# A nanobody against LYR motif-containing protein 2

Our target was LYR motif-containing protein 2 from Pyroglyphidae, the house dust mite family, or possibly one domain of it.

Target sequence: MSRRRLQDNTLSLFHFIRRQRTLSLYRQFFRLIQKIDNKQQRMEIRNWIREEFYNMKHITDKELIDMNLTRGNNALKELENFLRQSHAFKD

The site was largely helical, with loop residues at its edges. Hydrophobic side chains such as Ile45, Trp48, Leu79 and Phe82 lay alongside the polar Asp37, Gln41, Glu44 and Glu51.

Starting nanobody: QVQLQQSGGGLVQAGGSLRLSCAASGRNFIIFAMGWFRQAPGKEREFVGGIDLFLGSTTYADSVRGRFTISRDDAKATVYLQMNSLKPEDTAVYYCATSLRVRSDFREEDLDIWGQGTQVTVSS

Modelled complex:
């Protein structure tokens, strides 16, 4: 009884916390992308990021969710660095 | 309006080296990848190598692996093809090319912007 119930509650809490982290990461990507000066490329990058997060929506495996969040946080930093080096931001 | 300006070709003896340059110009355009291609007289254009400018990874055709190296100078918006141990078979017009899309392969049909071409001639 208690072990199965604790596991169910832990999985629910796990997914809730990871959902909040995913939403926060998504908003950070959008804030970064809005700084891009070229309208066409800004839209393409926005669509790419939206697609990536949509594809993650159906993943329920705990290890894959954590790996994707780690990869996403690293990708956010790398994308910002790349856009700065490319002089992509609005003046 | 994005343009790719090539330079650095010429005539060189077998065993020698050349460095080709591909400089991107144009306002507010992000280049995510750059490919190098070559076309010898009477032959189809072939892939030489490419660089993913976001991830930094490179790939090369088997015929040039170990002899050619792709590098970049982000401050100059320039990608280089360093060609070492040149052979007469490397004689061709060399082209750099990129895609207008964020995600692109180095497939020739997916590349939208091409440099003007640079002749490389390797004498025996």
């Amino acid at each position: 009884m208690s072990r199965r119930r604790l596991q169910d509650n832990t999985l629910s809490l796990f997914h809730f916390i990871r959902r909040q982290r995913t939403l926060s990461l998504y908003r950070q990507f959008f804030r970064l992308i809005q700084k891009i000066d070229n309208k066409q490329q800004r839209m393409e990058i926005r669509n790419w990021i939206r697609e990536e997060f949509y594809n993650m929506k159906h993943i329920t495996d705990k290890e894959l969710i954590d790996m994707n969040l780690t990869r996403g946080n690293n990708a956010l930093k790398e994308l910002e660095n790349f856009l700065r080096q490319s002089h992509a931001f609005k003046d | 309006q994005v343009q790719l300006q090539q330079s650095g070709g010429g005539l060189v003896q077998a065993g020698g080296s050349l460095r080709l340059s591909c400089a991107a110009s144009g306002r507010n355009f992000i280049i995510f990848a750059m490919g190098w291609f070559r076309q010898a007289p009477g032959k189809e254009r072939e892939f030489v190598g490419g660089i993913d400018l976001f991830l930094g990874s490179t790939t090369y055709a088997d015929s040039v692996r170990g002899r050619f190296t792709i590098s970049r100078d982000d401050a100059k918006a320039t990608v280089y093809l360093q060609m070492n141990s040149l052979k007469p078979e490397d004689t061709a017009v060399y082209y750099c090319a990129t895609s207008l899309r964020v995600r692109s392969d180095f497939r020739e049909e997916d590349l939208d912007i091409w440099g003007q071409g640079t002749q490389v001639t390797v004498s025996s």

Numbering runs sequentially along each chain, without an antibody scheme. Initially, the binder's CDR1 loop lay between the target's Asp37 and Phe82, CDR2 covered the area around Phe82, and CDR3 reached Glu44, Trp48 and Glu51. Every structure and change in binding you will meet here was computed by a model, and none was measured. Mutations always refer to the binder, and each trial was built on and compared with the current lead, the best design up to that point.

## Around Glu44, Gln41 and Phe82

We began with Arg101Ser in CDR3, which left predicted binding essentially unchanged. The arginine had only grazed the target's Glu44, and the serine did the same, so the positive charge apparently contributed little. The starting design remained the current lead.

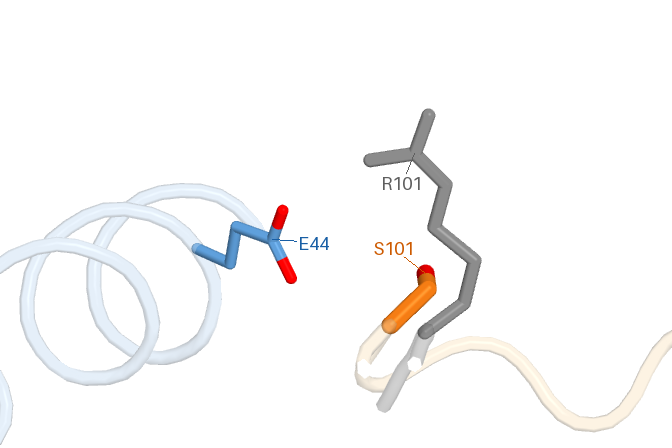
Arg101Ser beside the target's Glu44, with the old side chain in gray, the new one in orange and target residues in blue. Dashes in these pictures mark polar contacts in a single prediction; the discussion ignores those that don't recur across predictions.

The calculation disfavored the second trial, Phe29Leu+Ile30Thr+Phe54Pro. The binder's Ile30 had nestled against Gln41, Phe82, Leu83 and Ala88, while Phe54 had spanned Trp48, Glu78, Leu79 and Phe82. Their replacements packed only against Phe82, although Thr30 kept the backbone hydrogen bond to Gln41. Leu29 added a contact with Asn38 and the pose shifted, but the new contacts probably could not repay the lost hydrophobic burial.

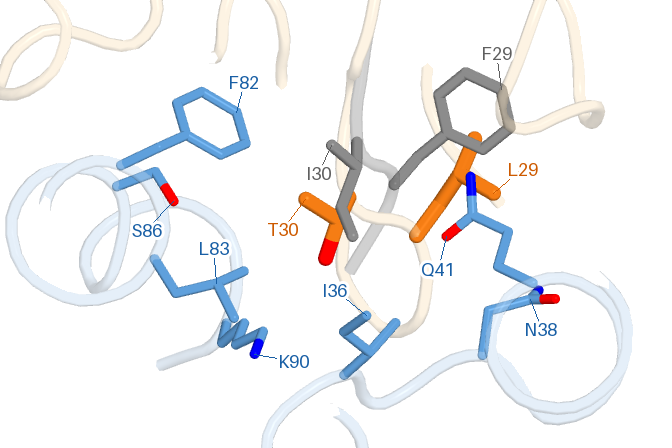
Ile30Thr and Phe29Leu, with target residues including Asn38, Gln41, Phe82 and Leu83.

With Phe29Lys+Ile30Thr+Leu100Val, predicted binding was weaker. The model could not place this variant reliably, so there were no new contacts to read. Phe29 had rested against the target's Gln41, and Leu100 had brushed Glu44. Putting polar threonine into Ile30's greasy surroundings was one plausible cost.

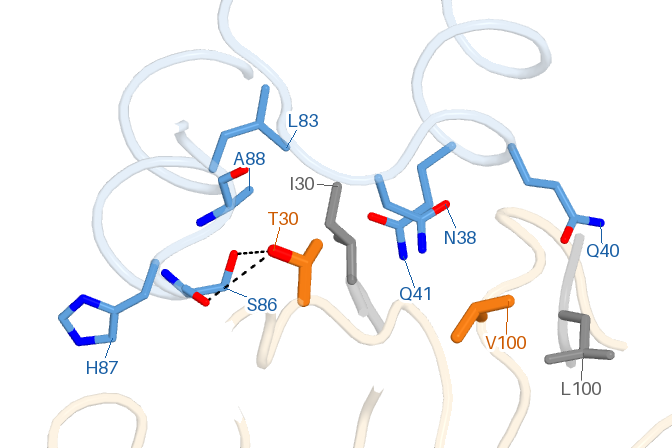
Ile30Thr and Leu100Val near the target's Gln41, Leu83 and Ala88.

Phe29Asn+Ile30His+Phe54Val was also disfavored by the calculation, again without a dependable pose. Two hydrophobic CDR1 residues became polar, and valine replaced the broad ring that had covered the target's Leu79 and Phe82. We could not divide the blame among the three.

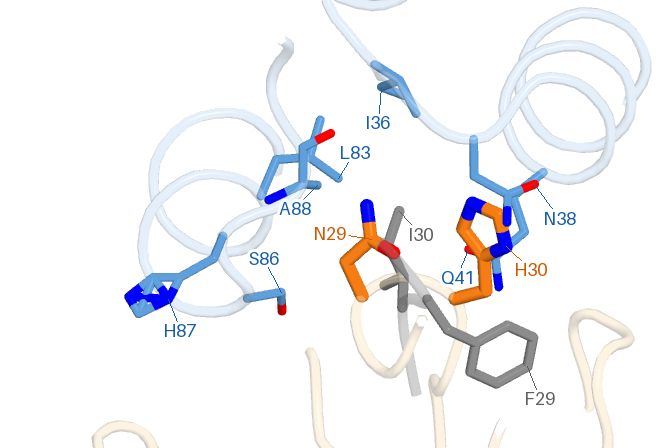
Ile30His and Phe29Asn laid onto the earlier design's pose, near the target's Ile36, Gln41 and Leu83.

## CDR3 and its neighboring loops

Leu111Phe strengthened predicted binding and became the current lead. Neither side chain at this CDR3 position made steady contact with the target, so the contacts did not explain the gain. Perhaps the larger ring supported the loop from within the nanobody.

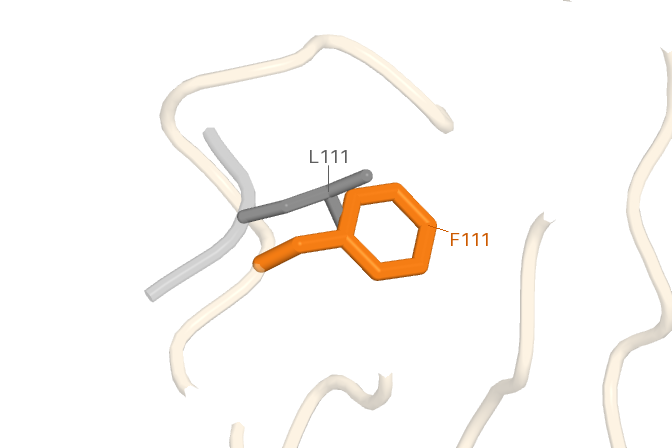
Leu111Phe, with no target residue close enough to be drawn.

Predicted binding was much weaker for Phe29Val+Ile30Phe+Arg101Ser, and no trustworthy pose emerged. Arg101Ser had been neutral alone, which pointed toward the CDR1 pair. In the current lead, Phe29 only skimmed the target, whereas Ile30 fitted among Ile36, Gln41, Phe82, Leu83 and Ala88. A rigid ring may have been too bulky there, though that mutation was never isolated.

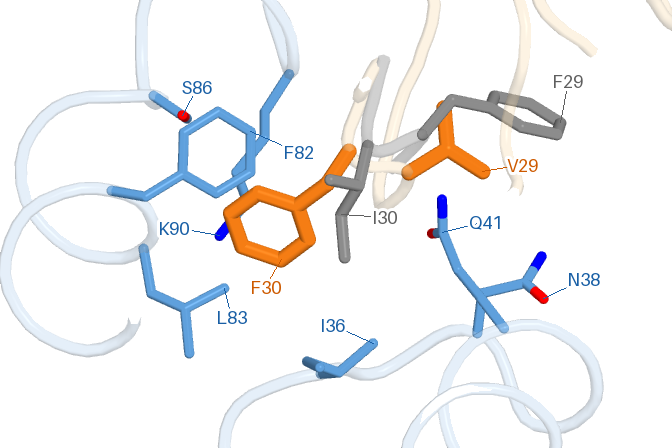
Ile30Phe and Phe29Val among the target's Ile36, Gln41, Phe82 and Leu83.

Next came Arg103Tyr, which the calculation disfavored. The arginine had leaned against the target's Trp48 and formed a salt bridge with Glu51. Tyrosine preserved the Trp48 contact but gave up the charge pair, and in this background it made no substitute bond to Glu51. That probably accounted for the drop.

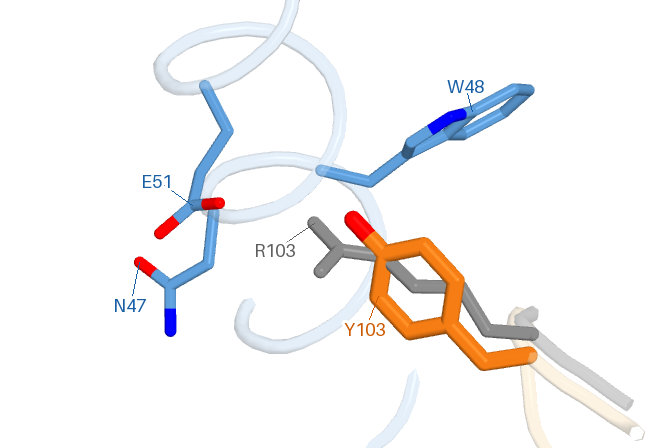
Arg103Tyr beside the target's Asn47, Trp48 and Glu51.

Leu53Met+Arg101Ser+Arg103Tyr was favored by the calculation, and all three mutations entered the current lead. Met53 lay against the target's Phe82, as leucine had. Ser101 now hydrogen-bonded to Glu44, while Tyr103 packed along Glu44, Trp48 and Glu51, hydrogen-bonding to Glu51 and the Trp48 backbone. In CDR1, Asn28 gained contacts with Asp37 and Asn38.

Notice that neither CDR3 mutation had helped alone. The small serine may have let the tyrosine settle into place, although methionine's share remained unknown.

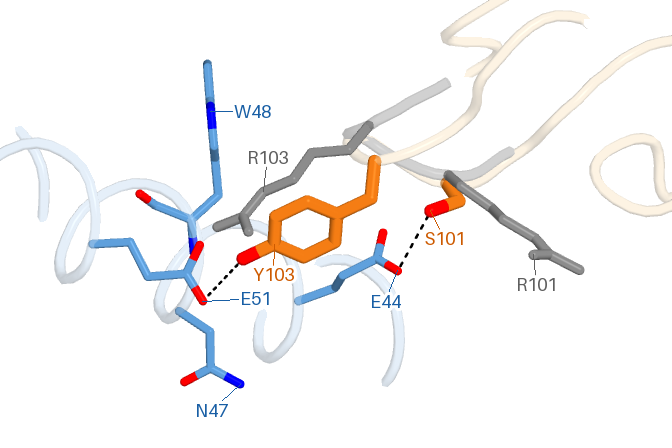
Arg103Tyr and Arg101Ser with the target's Glu44, Asn47, Trp48 and Glu51.

Ser57Thr in CDR2 made no real difference to predicted binding and was not kept. Neither residue engaged the target consistently, so the extra methyl group presumably had little to act on.

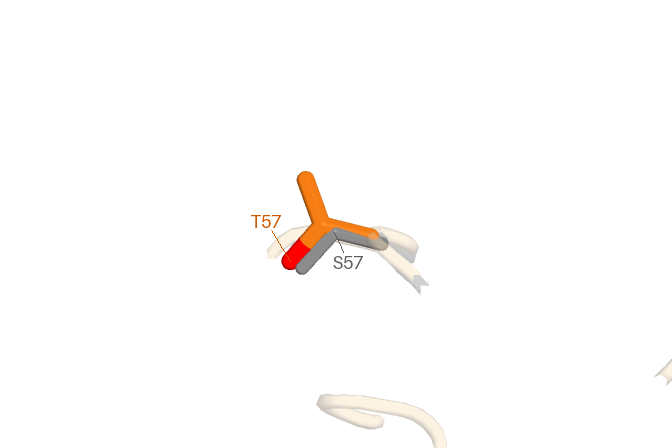
Ser57Thr, with no target residue within drawing range.

The calculation went against Met53Leu+Leu100Ser+Tyr103Arg. Leu53 still met the target's Phe82, and Arg103 recovered its salt bridge with Glu51, but the tyrosine's wider network disappeared. Ser100 lacked the backbone hydrogen bond that Leu100 had been making to Gln41, and Val102 lost its own to Glu44. The restored charge pair seemingly could not offset a more loosely seated CDR3.

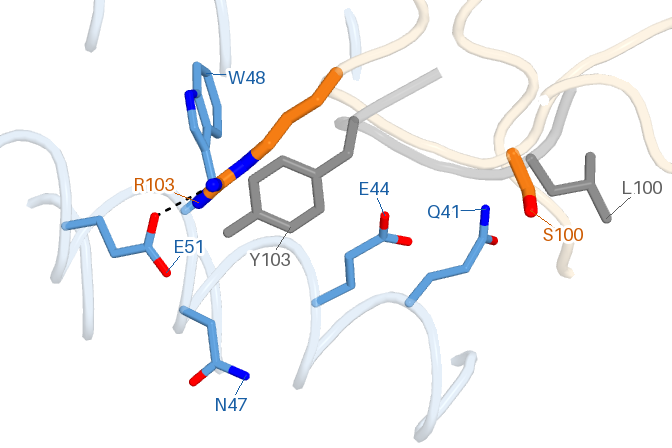
Tyr103Arg and Leu100Ser near the target's Gln41, Glu44, Trp48 and Glu51.

Ser101Ala made predicted binding far weaker. Removing just the hydroxyl eliminated the hydrogen bond to the target's Glu44, and the damage spread along the loop. Val102 lost its backbone bond to Glu44, and Tyr103 lost both its Glu44 contact and its bond to the Trp48 backbone. Serine had offered no advantage in the starting design, but in this setting it appeared to hold its neighbors in position.

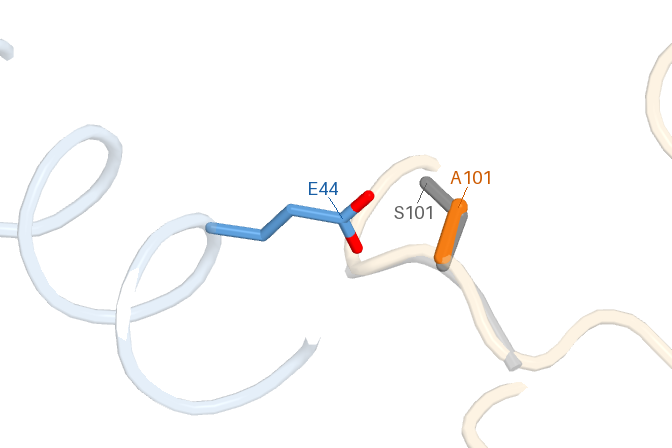
Ser101Ala next to the target's Glu44.

## The rim near Asp37 and the flanks of CDR3

Asn28Asp in CDR1 was disfavored by the calculation. The neutral asparagine had sat against the target's Asp37 and Asn38, hydrogen-bonding with the latter. Aspartate is nearly the same shape, but it lost those interactions and brought a negative charge close to Asp37. Repulsion was the likely cause, and the binder's Ile30 also slipped away from Gln41 and Ala88.

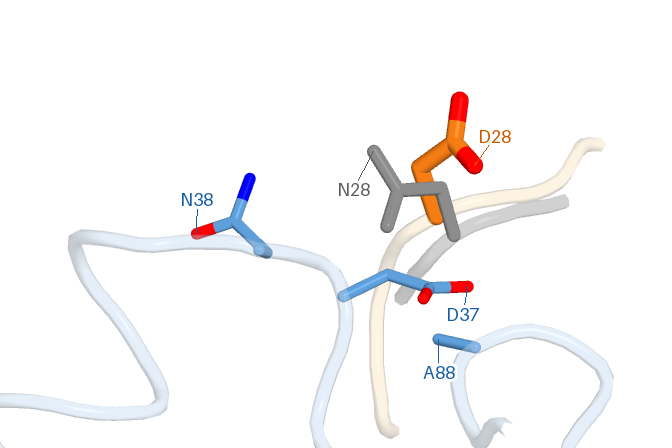
Asn28Asp with the target's Asp37, Asn38 and Ala88.

For Asp105Gly, predicted binding was stronger, and the mutation joined the current lead. This CDR3 position had no lasting target contact before or after, leaving the reason open. Glycine might have eased a turn in the loop, or shedding a negative charge might have suited an acidic site.

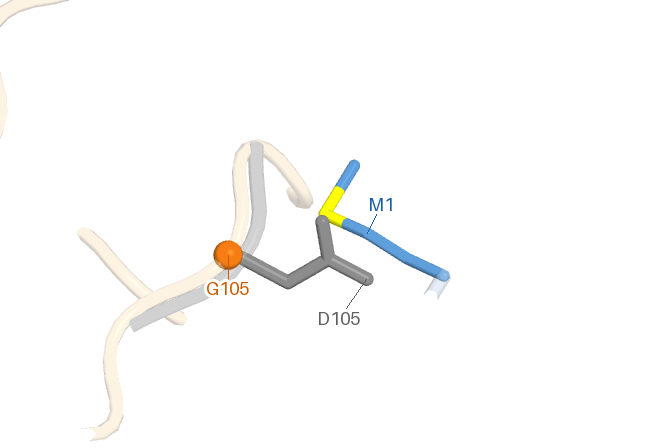
Asp105Gly near the target's Met1, with the old binder laid onto the new pose.

Leu55Val+Leu100Asp+Asp110Glu was strongly disfavored, and the model found no convincing placement for it. Of the three original residues, only Leu100 had steadily engaged the target, through its backbone bond to Gln41. An aspartate there could have been repelled by nearby Glu44, but the other two mutations could not be cleared.

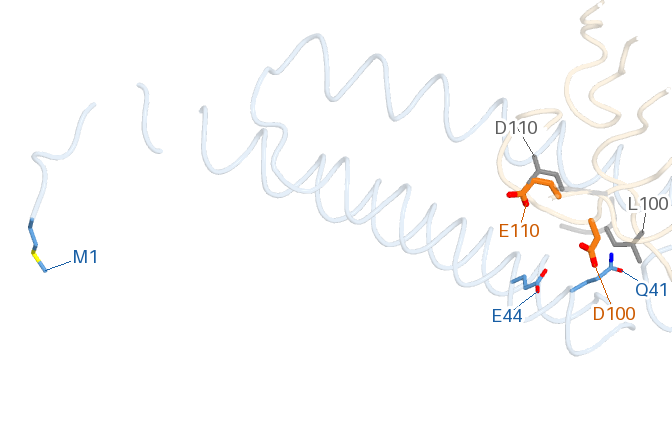
Leu100Asp and Asp110Glu with the target's Met1, Gln41 and Glu44.

## The supports and tips of the loops

Ala33Ile in CDR1 sharply weakened predicted binding and left the pose uncertain. Alanine had made no steady target contact, so lost contacts at that position offered no explanation. A bulky, branched side chain may have crowded the base of the binding loops.

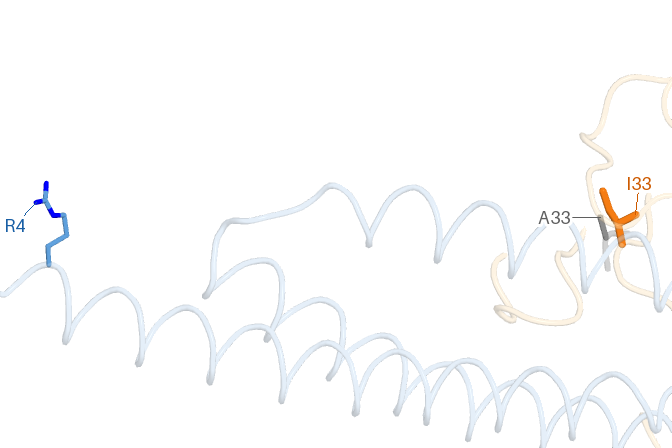
Ala33Ile with the target's Arg4.

The calculation also disfavored Asp110Ile in CDR3. Neither residue held on to the target, yet Tyr103 lost its packing with Glu44 and Trp48 and its bond to the Trp48 backbone. The framework residue Asp74 gained a hydrogen bond to the target's Gln85, apparently too little to compensate. Asp110 may have helped to shape the loop.

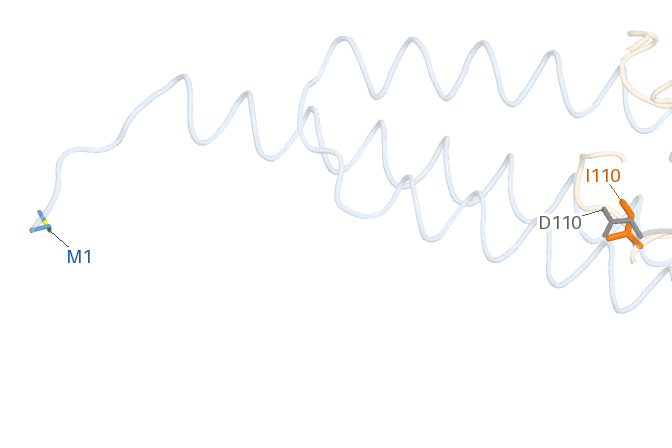
Asp110Ile with the target's Met1.

With Phe54Ser, predicted binding fell steeply, and no reliable pose remained. The CDR2 phenylalanine had covered the target's Glu78, Leu79 and Phe82, a surface that a small polar serine could hardly bury. This single mutation supported what the combinations containing proline or valine had suggested: the position favored a large hydrophobic side chain.

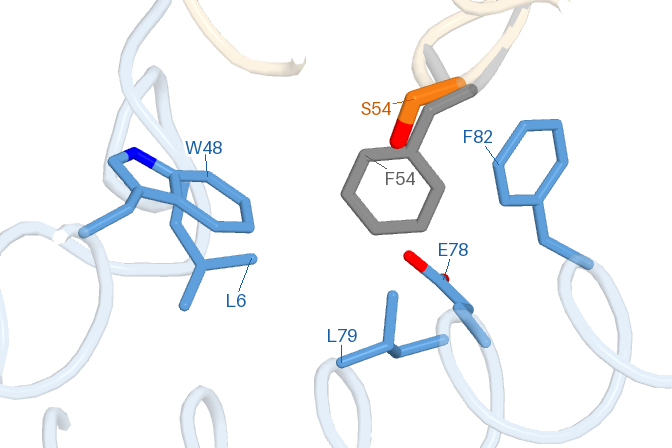
Phe54Ser laid onto the earlier design's pose, near the target's Trp48, Glu78, Leu79 and Phe82.

## The whole interface

The best design overall carried Leu53Met+Arg101Ser+Arg103Tyr+Asp105Gly+Leu111Phe. Its predicted binding was far stronger than that of the starting nanobody, although confidence in the modelled interface was only moderate.

Final sequence: QVQLQQSGGGLVQAGGSLRLSCAASGRNFIIFAMGWFRQAPGKEREFVGGIDMFLGSTTYADSVRGRFTISRDDAKATVYLQMNSLKPEDTAVYYCATSLSVYSGFREEDFDIWGQGTQVTVSS

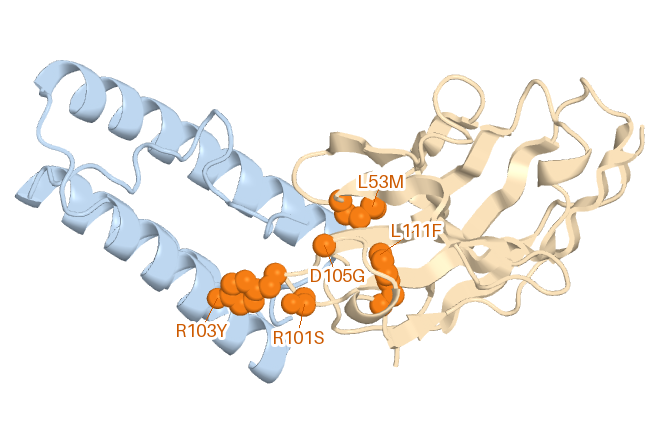
The final complex, with the target in pale blue, the binder in pale orange and side chains that differ from the start as orange spheres.

So what did this target want? The predictions favored hydrophobic cover around its Phe82, supplied by the binder's Ile30, Phe32, Met53 and Phe54. Shrinking Phe54 to serine was very costly, and every variant that replaced Ile30 fared worse, though always alongside other mutations.

Along the target's Glu44, Trp48 and Glu51, they favored hydrogen bonding and close packing together: a hydroxyl at binder position 101, hydrophobic Val102, and Tyr103, which paid off only in the company of Ser101 and Met53. Leu100 added a backbone bond to Gln41. At the rim, neutral Asn28 suited Asp37 and Asn38, while Arg27 paired with the target's Asp91 in the final model.

Away from direct contact, the predictions favored Gly105 and Phe111, and keeping Ala33 small and Asp110 in place. Above all, they argued against negative charge beside the target's acidic residues, bulk at position 33, and the loss of either the Ser101 hydroxyl or the Phe54 ring.